Student: How can a small helical binder get a surface of greasy side chains, mixed with charged ones, to give up its water? The target is a DUF4406 domain-containing protein from Bacillota, and the binder has 72 residues.

Target sequence: MKLIFIASPYAGDMQKNIEYAKEACRHVLNEGNAFFCPHLLYPQILNDNNPEERELGISLGKEVLAKCDELWAFGDNISSGMFEEIEFARAKGIPVKRIRYPDLAMDIKTNEQTPLRLGMY

Starting binder: MSKDERYFLAFVESVLAADEFLLETGDNSPNGKKQAREFLRKYAEIADSFDGDSEYKKLAKDLIKEMLKLFS

Computed backbone of the complex, before any changes:
């Protein structure tokens, strides 16, 4: 079992990005790995609209990323925040892997996450 | 609350959210429970790797111990 740092979009549409992050976490878990996903795991204490708290979340994320086996970047586009995480991983010699959204198995899911969308928050 | 205390509380929240995710994705088979325990042990390793001594570091490790019992 590896520890995978999940890099996913977190600017723009918050609801869409949370649902995408949940799909990314499920993908990593289905591959037999553990994950760390900052967007999904810091909901109660850190306010992203507060610059000081945003910086604290980034600092924790980088400290955890330094202890991860790999970084997996999800999505068709690399956001500025994802770019920062990728550059940090490269500087630490941590392997970076790109995962496109369509690479998730879709035959059973009918293009929707069903059971756990809201139950994590 | 100090910056260091908020940092460790954010990690404790991460432990709680990961546990909730594992319970909700729920493979109750012996293999599924083993995978959930291995997952939680990765978080215990992260907690141990943080510098300094803090009651929140102990809290995170103690919570992970209790969560491991849910998947025994």

Tutor: It has to match both shape and chemistry. Every structure and binding outcome here comes from prediction, with no measurement behind it. Each design is made from, and compared with, the best so far: the incumbent.

Student: In the binder's first helix, Tyr7 rests against target Leu56 and Leu60. What does Y7L do?

Tutor: Predicted binding is improved, and this becomes the incumbent. Leu7 keeps both leucines and adds target Ser59, while binder Arg6 reaches Leu56. Leucine may fit this helical surface better than a bulky ring.

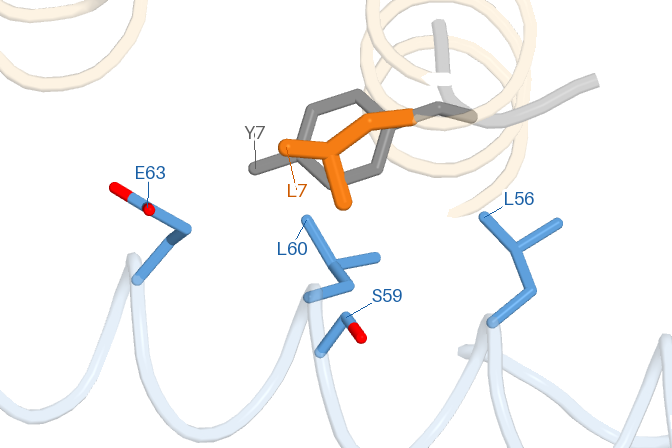
Y7L beside target Leu56, Ser59 and Leu60, with the old side chain gray, the new one orange and target residues blue. Each close-up shows one of several predicted models, with close polar atoms joined by dashes; the text follows the consensus of the predictions, so the two can differ.

Student: Phe39, in the binder's second helix, contacts target Leu29, Ala34 and Phe35. What about F39A?

Tutor: The calculation strongly disfavors it. Ala39 only grazes Ala34, so removing the ring probably leaves a hydrophobic hollow unfilled.

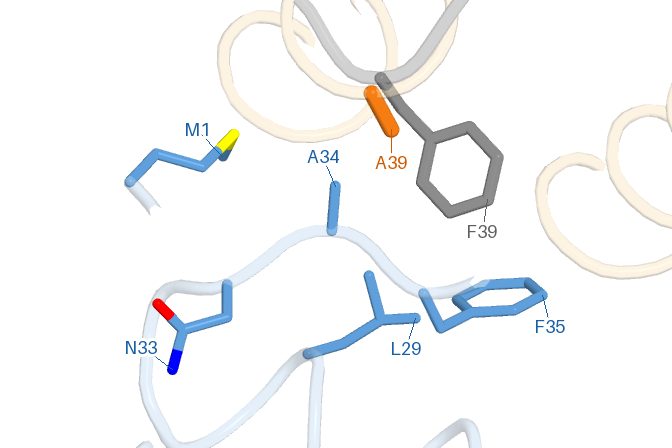
F39A with target Leu29, Ala34 and Phe35.

Student: Binder Leu7 now meets target Leu56, Ser59 and Leu60. How does L7T fare?

Tutor: Predicted binding is reduced. Thr7 retains only Leu60, and seems too short and polar to cover the patch.

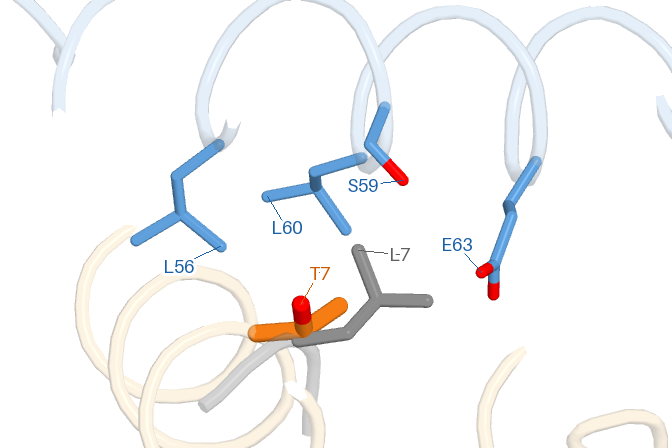
L7T with target Leu56, Ser59 and Leu60.

Student: E13I replaces a first-helix glutamate that just brushes target Leu41 and Tyr42. What happens?

Tutor: It is computed to be unfavorable. Ile13 gains target Ile45, but binder Ala17 loses Leu41. The new hydrophobic contact may come at the expense of the fit nearby.

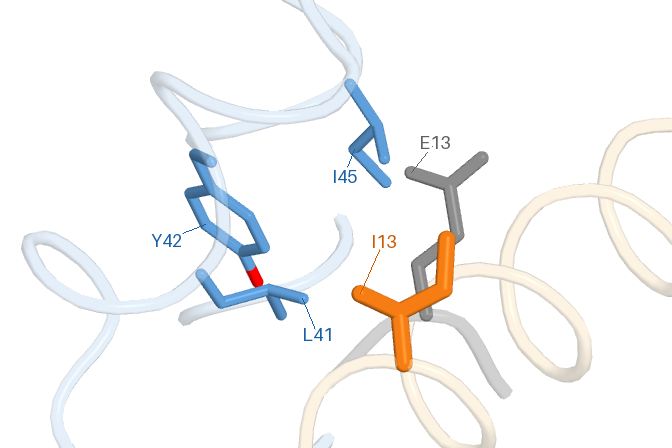
E13I near target Leu41, Tyr42 and Ile45.

Student: Tyr43, in the binder's second helix, hydrogen-bonds to the backbone of target Phe35 and touches Phe36 and Leu41. And Y43L?

Tutor: Predicted binding is greatly reduced. The binder cannot be placed reliably, so its new contacts are unknown. Leucine lacks both the ring and the hydroxyl that bonds to the target strand, and either loss could matter.

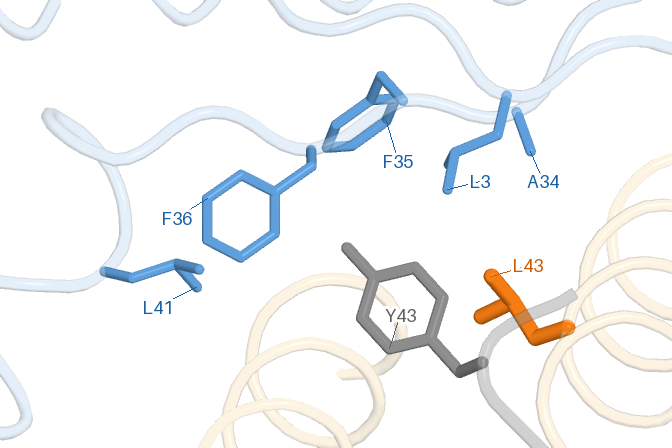
Y43L with target Phe35, Phe36 and Leu41.

Student: What about F11L, where the first helix's phenylalanine leans on target Leu60?

Tutor: The calculation disfavors it. Leu11 only skims target Val64, and binder Leu7, Ala17 and Phe21 lose contacts, although binder Lys3 gains a salt bridge to target Glu63. The ring may help seat the whole helix.

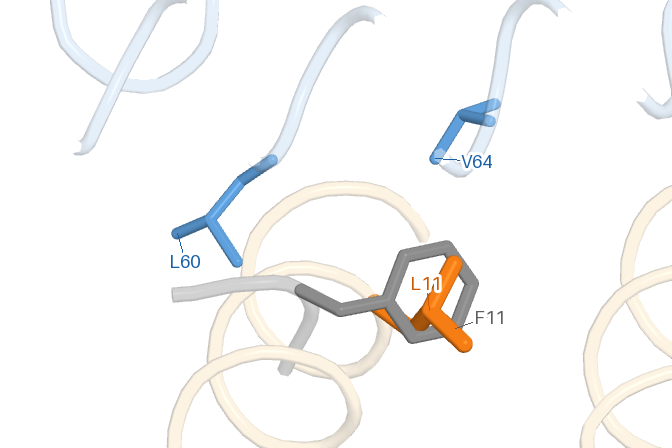
F11L near target Leu60 and Val64.

Student: Further along that helix, Phe21 meets target Lys22, Cys25, Leu29, Phe35 and Leu40. What does F21L do?

Tutor: It is computed to be highly unfavorable. Leu21 keeps Cys25, Phe35 and Leu40 but loses the others, suggesting that it cannot span this broad pocket.

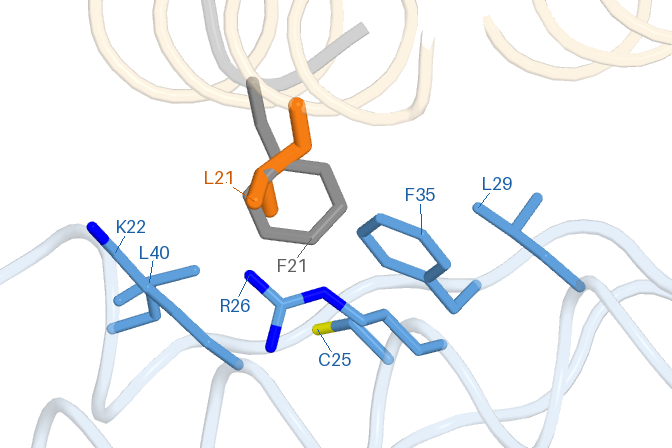
F21L among target Lys22, Cys25, Leu29, Phe35 and Leu40.

Student: Ser14, also in the binder's first helix, lies against target Phe36 and Leu41. How about S14A?

Tutor: This is favored by the calculation and joins Y7L in the incumbent. Ala14 keeps both neighbors, and binder Phe11 now reaches Phe36. Alanine probably avoids the cost of burying a hydroxyl among nonpolar groups.

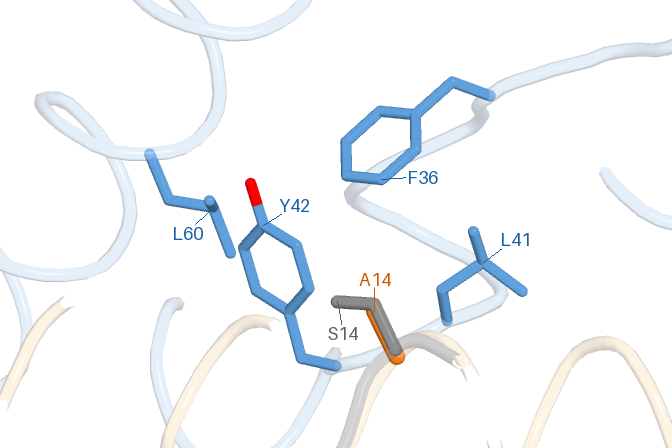
S14A beside target Phe36 and Leu41.

Student: A turn later, binder Ala18 has only a glancing contact with target Leu41. What follows from A18N?

Tutor: It is strongly disfavored, and no dependable arrangement of the complex emerges. Perhaps there is no room for a larger, polar side chain, but there are no contacts to confirm that.

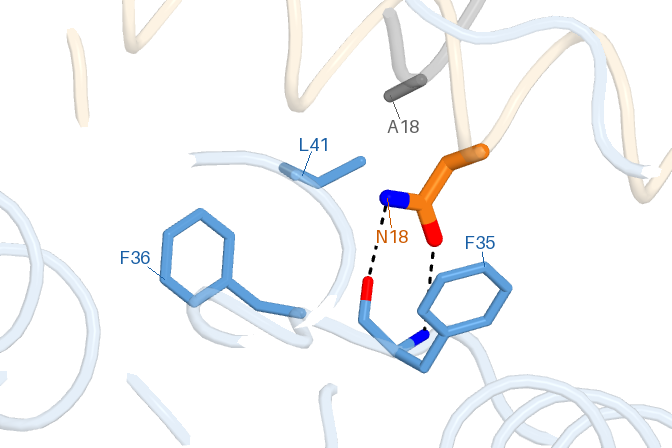
A18N near target Phe35, Phe36 and Leu41.

Student: Thr25, late in the binder's first helix, hardly reaches target Arg26 and Leu29. And T25L?

Tutor: Predicted binding is reduced. Leu25 merely brushes Leu29. Salt bridges appear elsewhere, but binder Leu7 loses target Leu56 and Ser59, and binder Phe11 loses target Leu60. The helix seems to shift away from useful packing.

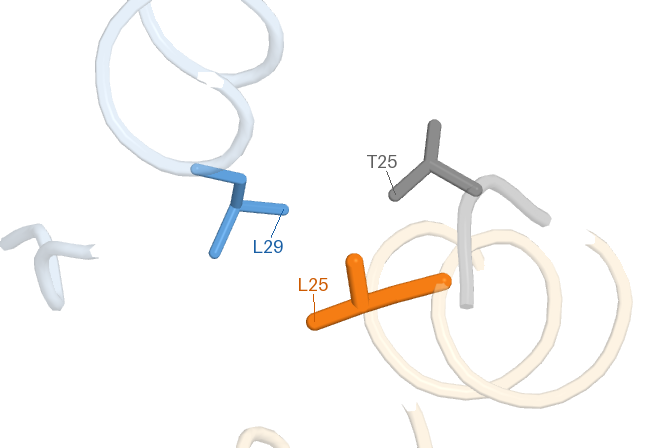
T25L beside target Leu29, with the old binder overlaid on the new pose.

Student: Binder Ala14 sits against target Phe36 and Leu41. What does A14F give?

Tutor: A large reduction in predicted binding. Phe14 keeps both and adds target Cys37, but binder Phe11 loses Phe36 and binder Phe21 loses target Leu40. The ring probably props the surfaces apart.

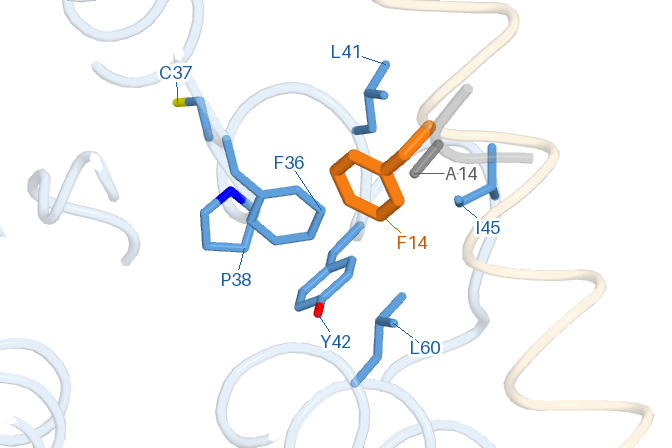
A14F with target Phe36, Cys37 and Leu41.

Student: Binder Phe11 now bridges target Phe36 and Leu60. How does F11I compare?

Tutor: It is computed to be unfavorable. Ile11 makes no consistent target contact, and binder Leu7 and Ala14 lose some packing. Like leucine, isoleucine apparently lacks the ring's reach.

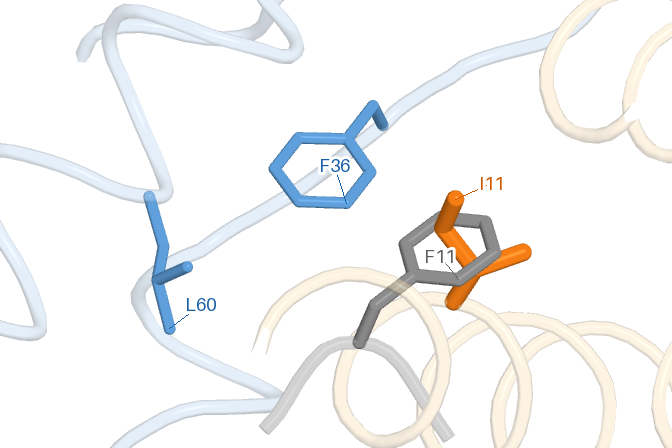
F11I near target Phe36 and Leu60.

Student: What about F39A now that Ala14 is present? Binder Phe39 still touches target Leu29, Ala34 and Phe35.

Tutor: Again the calculation strongly disfavors it. Ala39 only skims target Met1 and Ala34, while binder Phe21 loses Leu29 and binder Tyr43 loses target Phe36. Phe39 may support its aromatic neighbors too.

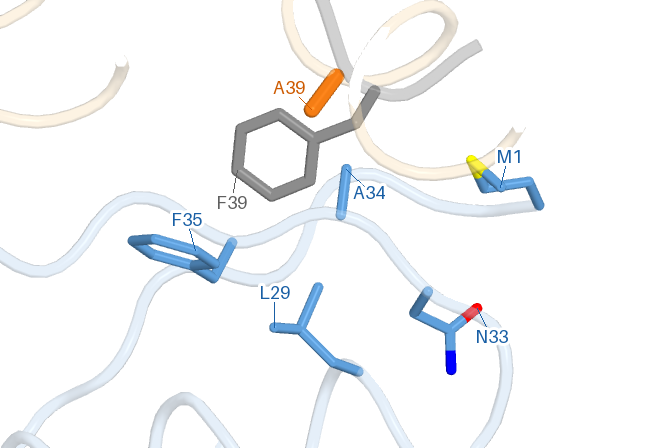
F39A with target Met1, Leu29, Ala34 and Phe35.

Student: F21E changes the binder ring lying among target Lys22, Cys25, Leu29, Phe35 and Leu40. What is the result?

Tutor: Predicted binding is sharply reduced, with no trustworthy placement of the binder. Despite nearby positive charges, stripping water from a carboxylate in this largely nonpolar pocket is probably too costly.

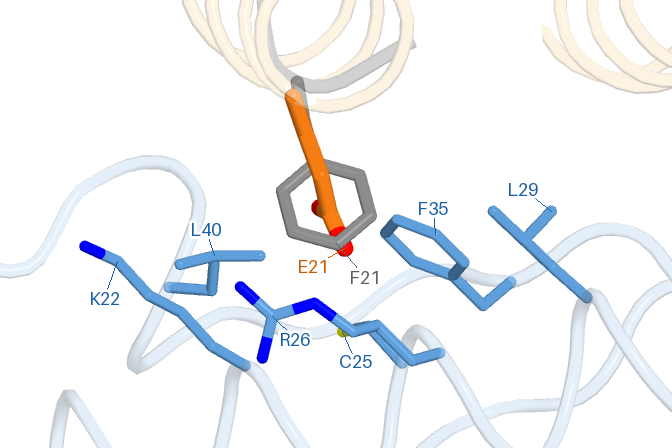
F21E overlaid on the earlier design's pose, among target Lys22, Arg26, Leu29 and Phe35.

Student: Gln35, in the binder's second helix, touches target Met1 and hydrogen-bonds to the backbone of target Leu29. What about Q35K?

Tutor: The calculation disfavors it. Lys35 only grazes Met1, and binder Lys42 loses its packing there. The missing backbone hydrogen bond is a likely contributor.

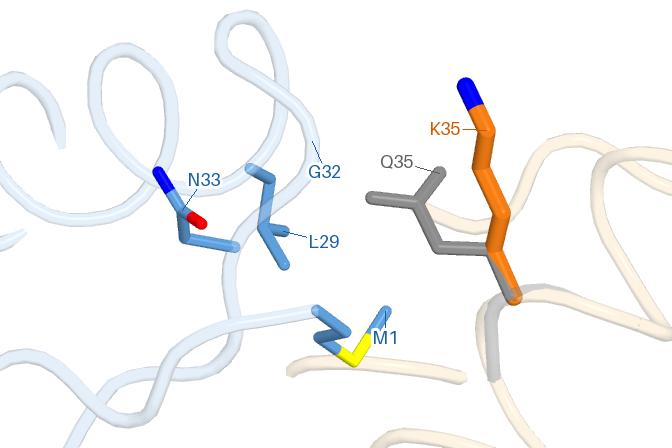
Q35K beside target Met1 and Leu29.

Student: On the same helix, Ile46 contacts target Leu3 and Val64. And I46M?

Tutor: Predicted binding is reduced. Met46 keeps both and adds target Lys67, but binder Phe11 and Tyr43 lose target Phe36. The longer, more flexible chain may unsettle that aromatic cluster.

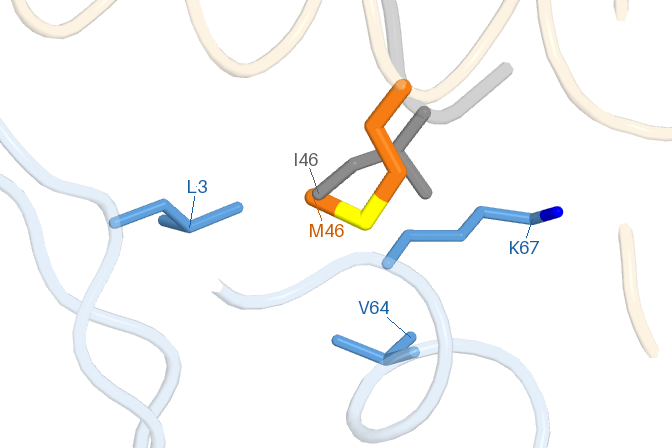
I46M with target Leu3, Val64 and Lys67.

Student: In this incumbent, Glu13 lightly brushes target Leu41 and Ile45. How does E13I fare here?

Tutor: It is computed to be highly unfavorable. Ile13 settles against Ile45, while binder Phe11 loses target Phe36. That loss may contribute, but the contacts don't explain so large a penalty.

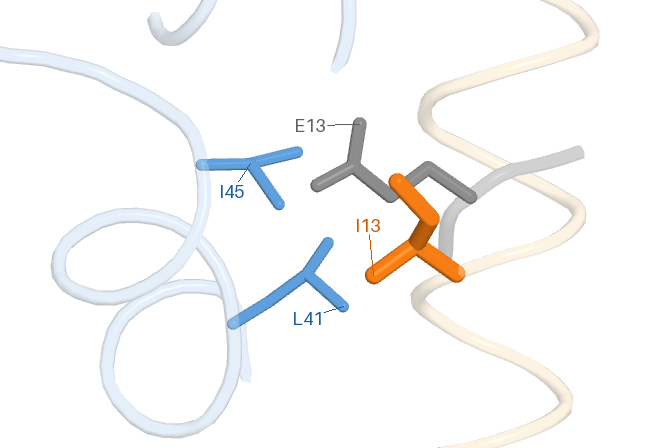
E13I near target Leu41 and Ile45.

Student: F21Y adds a hydroxyl to the binder ring that meets target Lys22, Cys25, Leu29, Phe35 and Leu40. What does that do?

Tutor: The substitution is strongly disfavored by the calculation. Tyr21 touches target Arg26 and hydrogen-bonds to its backbone, but loses Lys22 and Leu40. Accommodating the hydroxyl probably displaces the ring.

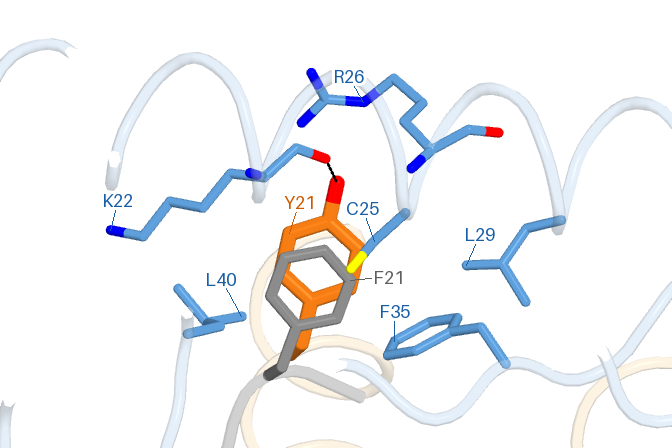
F21Y among target Lys22, Arg26, Leu29, Phe35 and Leu40.

Student: Ala17, in the binder's first helix, rests on target Leu41. What about A17E?

Tutor: Predicted binding is reduced. Glu17 still touches Leu41, so the contacts offer no explanation. Placing a charge against leucine may be the cost.

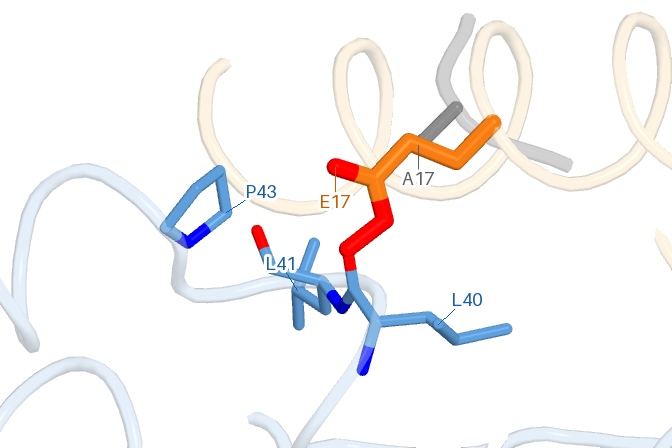
A17E near target Leu40, Leu41 and Pro43.

Student: Which design comes out best overall?

Tutor: Y7L/S14A. The calculation strongly favors it over the start, and its interface is predicted with confidence.

Final binder: MSKDERLFLAFVEAVLAADEFLLETGDNSPNGKKQAREFLRKYAEIADSFDGDSEYKKLAKDLIKEMLKLFS

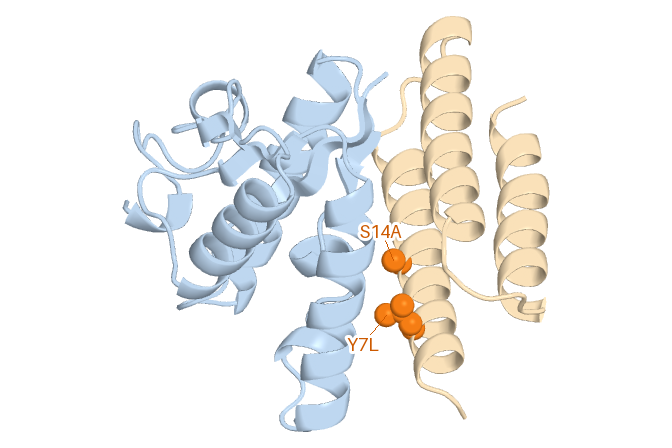
The final complex, with the target pale blue, the binder pale orange and the Y7L/S14A side chains as orange spheres.

Student: So what does this target want from a binder?

Tutor: The predictions favor a closely fitted hydrophobic face. Binder Phe21 and Phe39 surround target Leu29 and Phe35, while binder Tyr43 offers a ring and a hydrogen bond to the target's strand backbone. Binder Phe11 spans target Phe36 and Leu60. Around these rings, the binder does best with leucine at 7, isoleucine at 46, a hydrogen-bonding glutamine at 35, and small alanines at 14, 17 and 18, facing target Leu41.

The predictions disfavor replacing those rings with smaller side chains, a hydroxyl or charge at binder position 21, and bulk or polarity at the alanines. They also disfavor the larger hydrophobic side chains tried at the marginal positions 13 and 25. An extra contact or salt bridge seems to offer little here when existing packing is lost.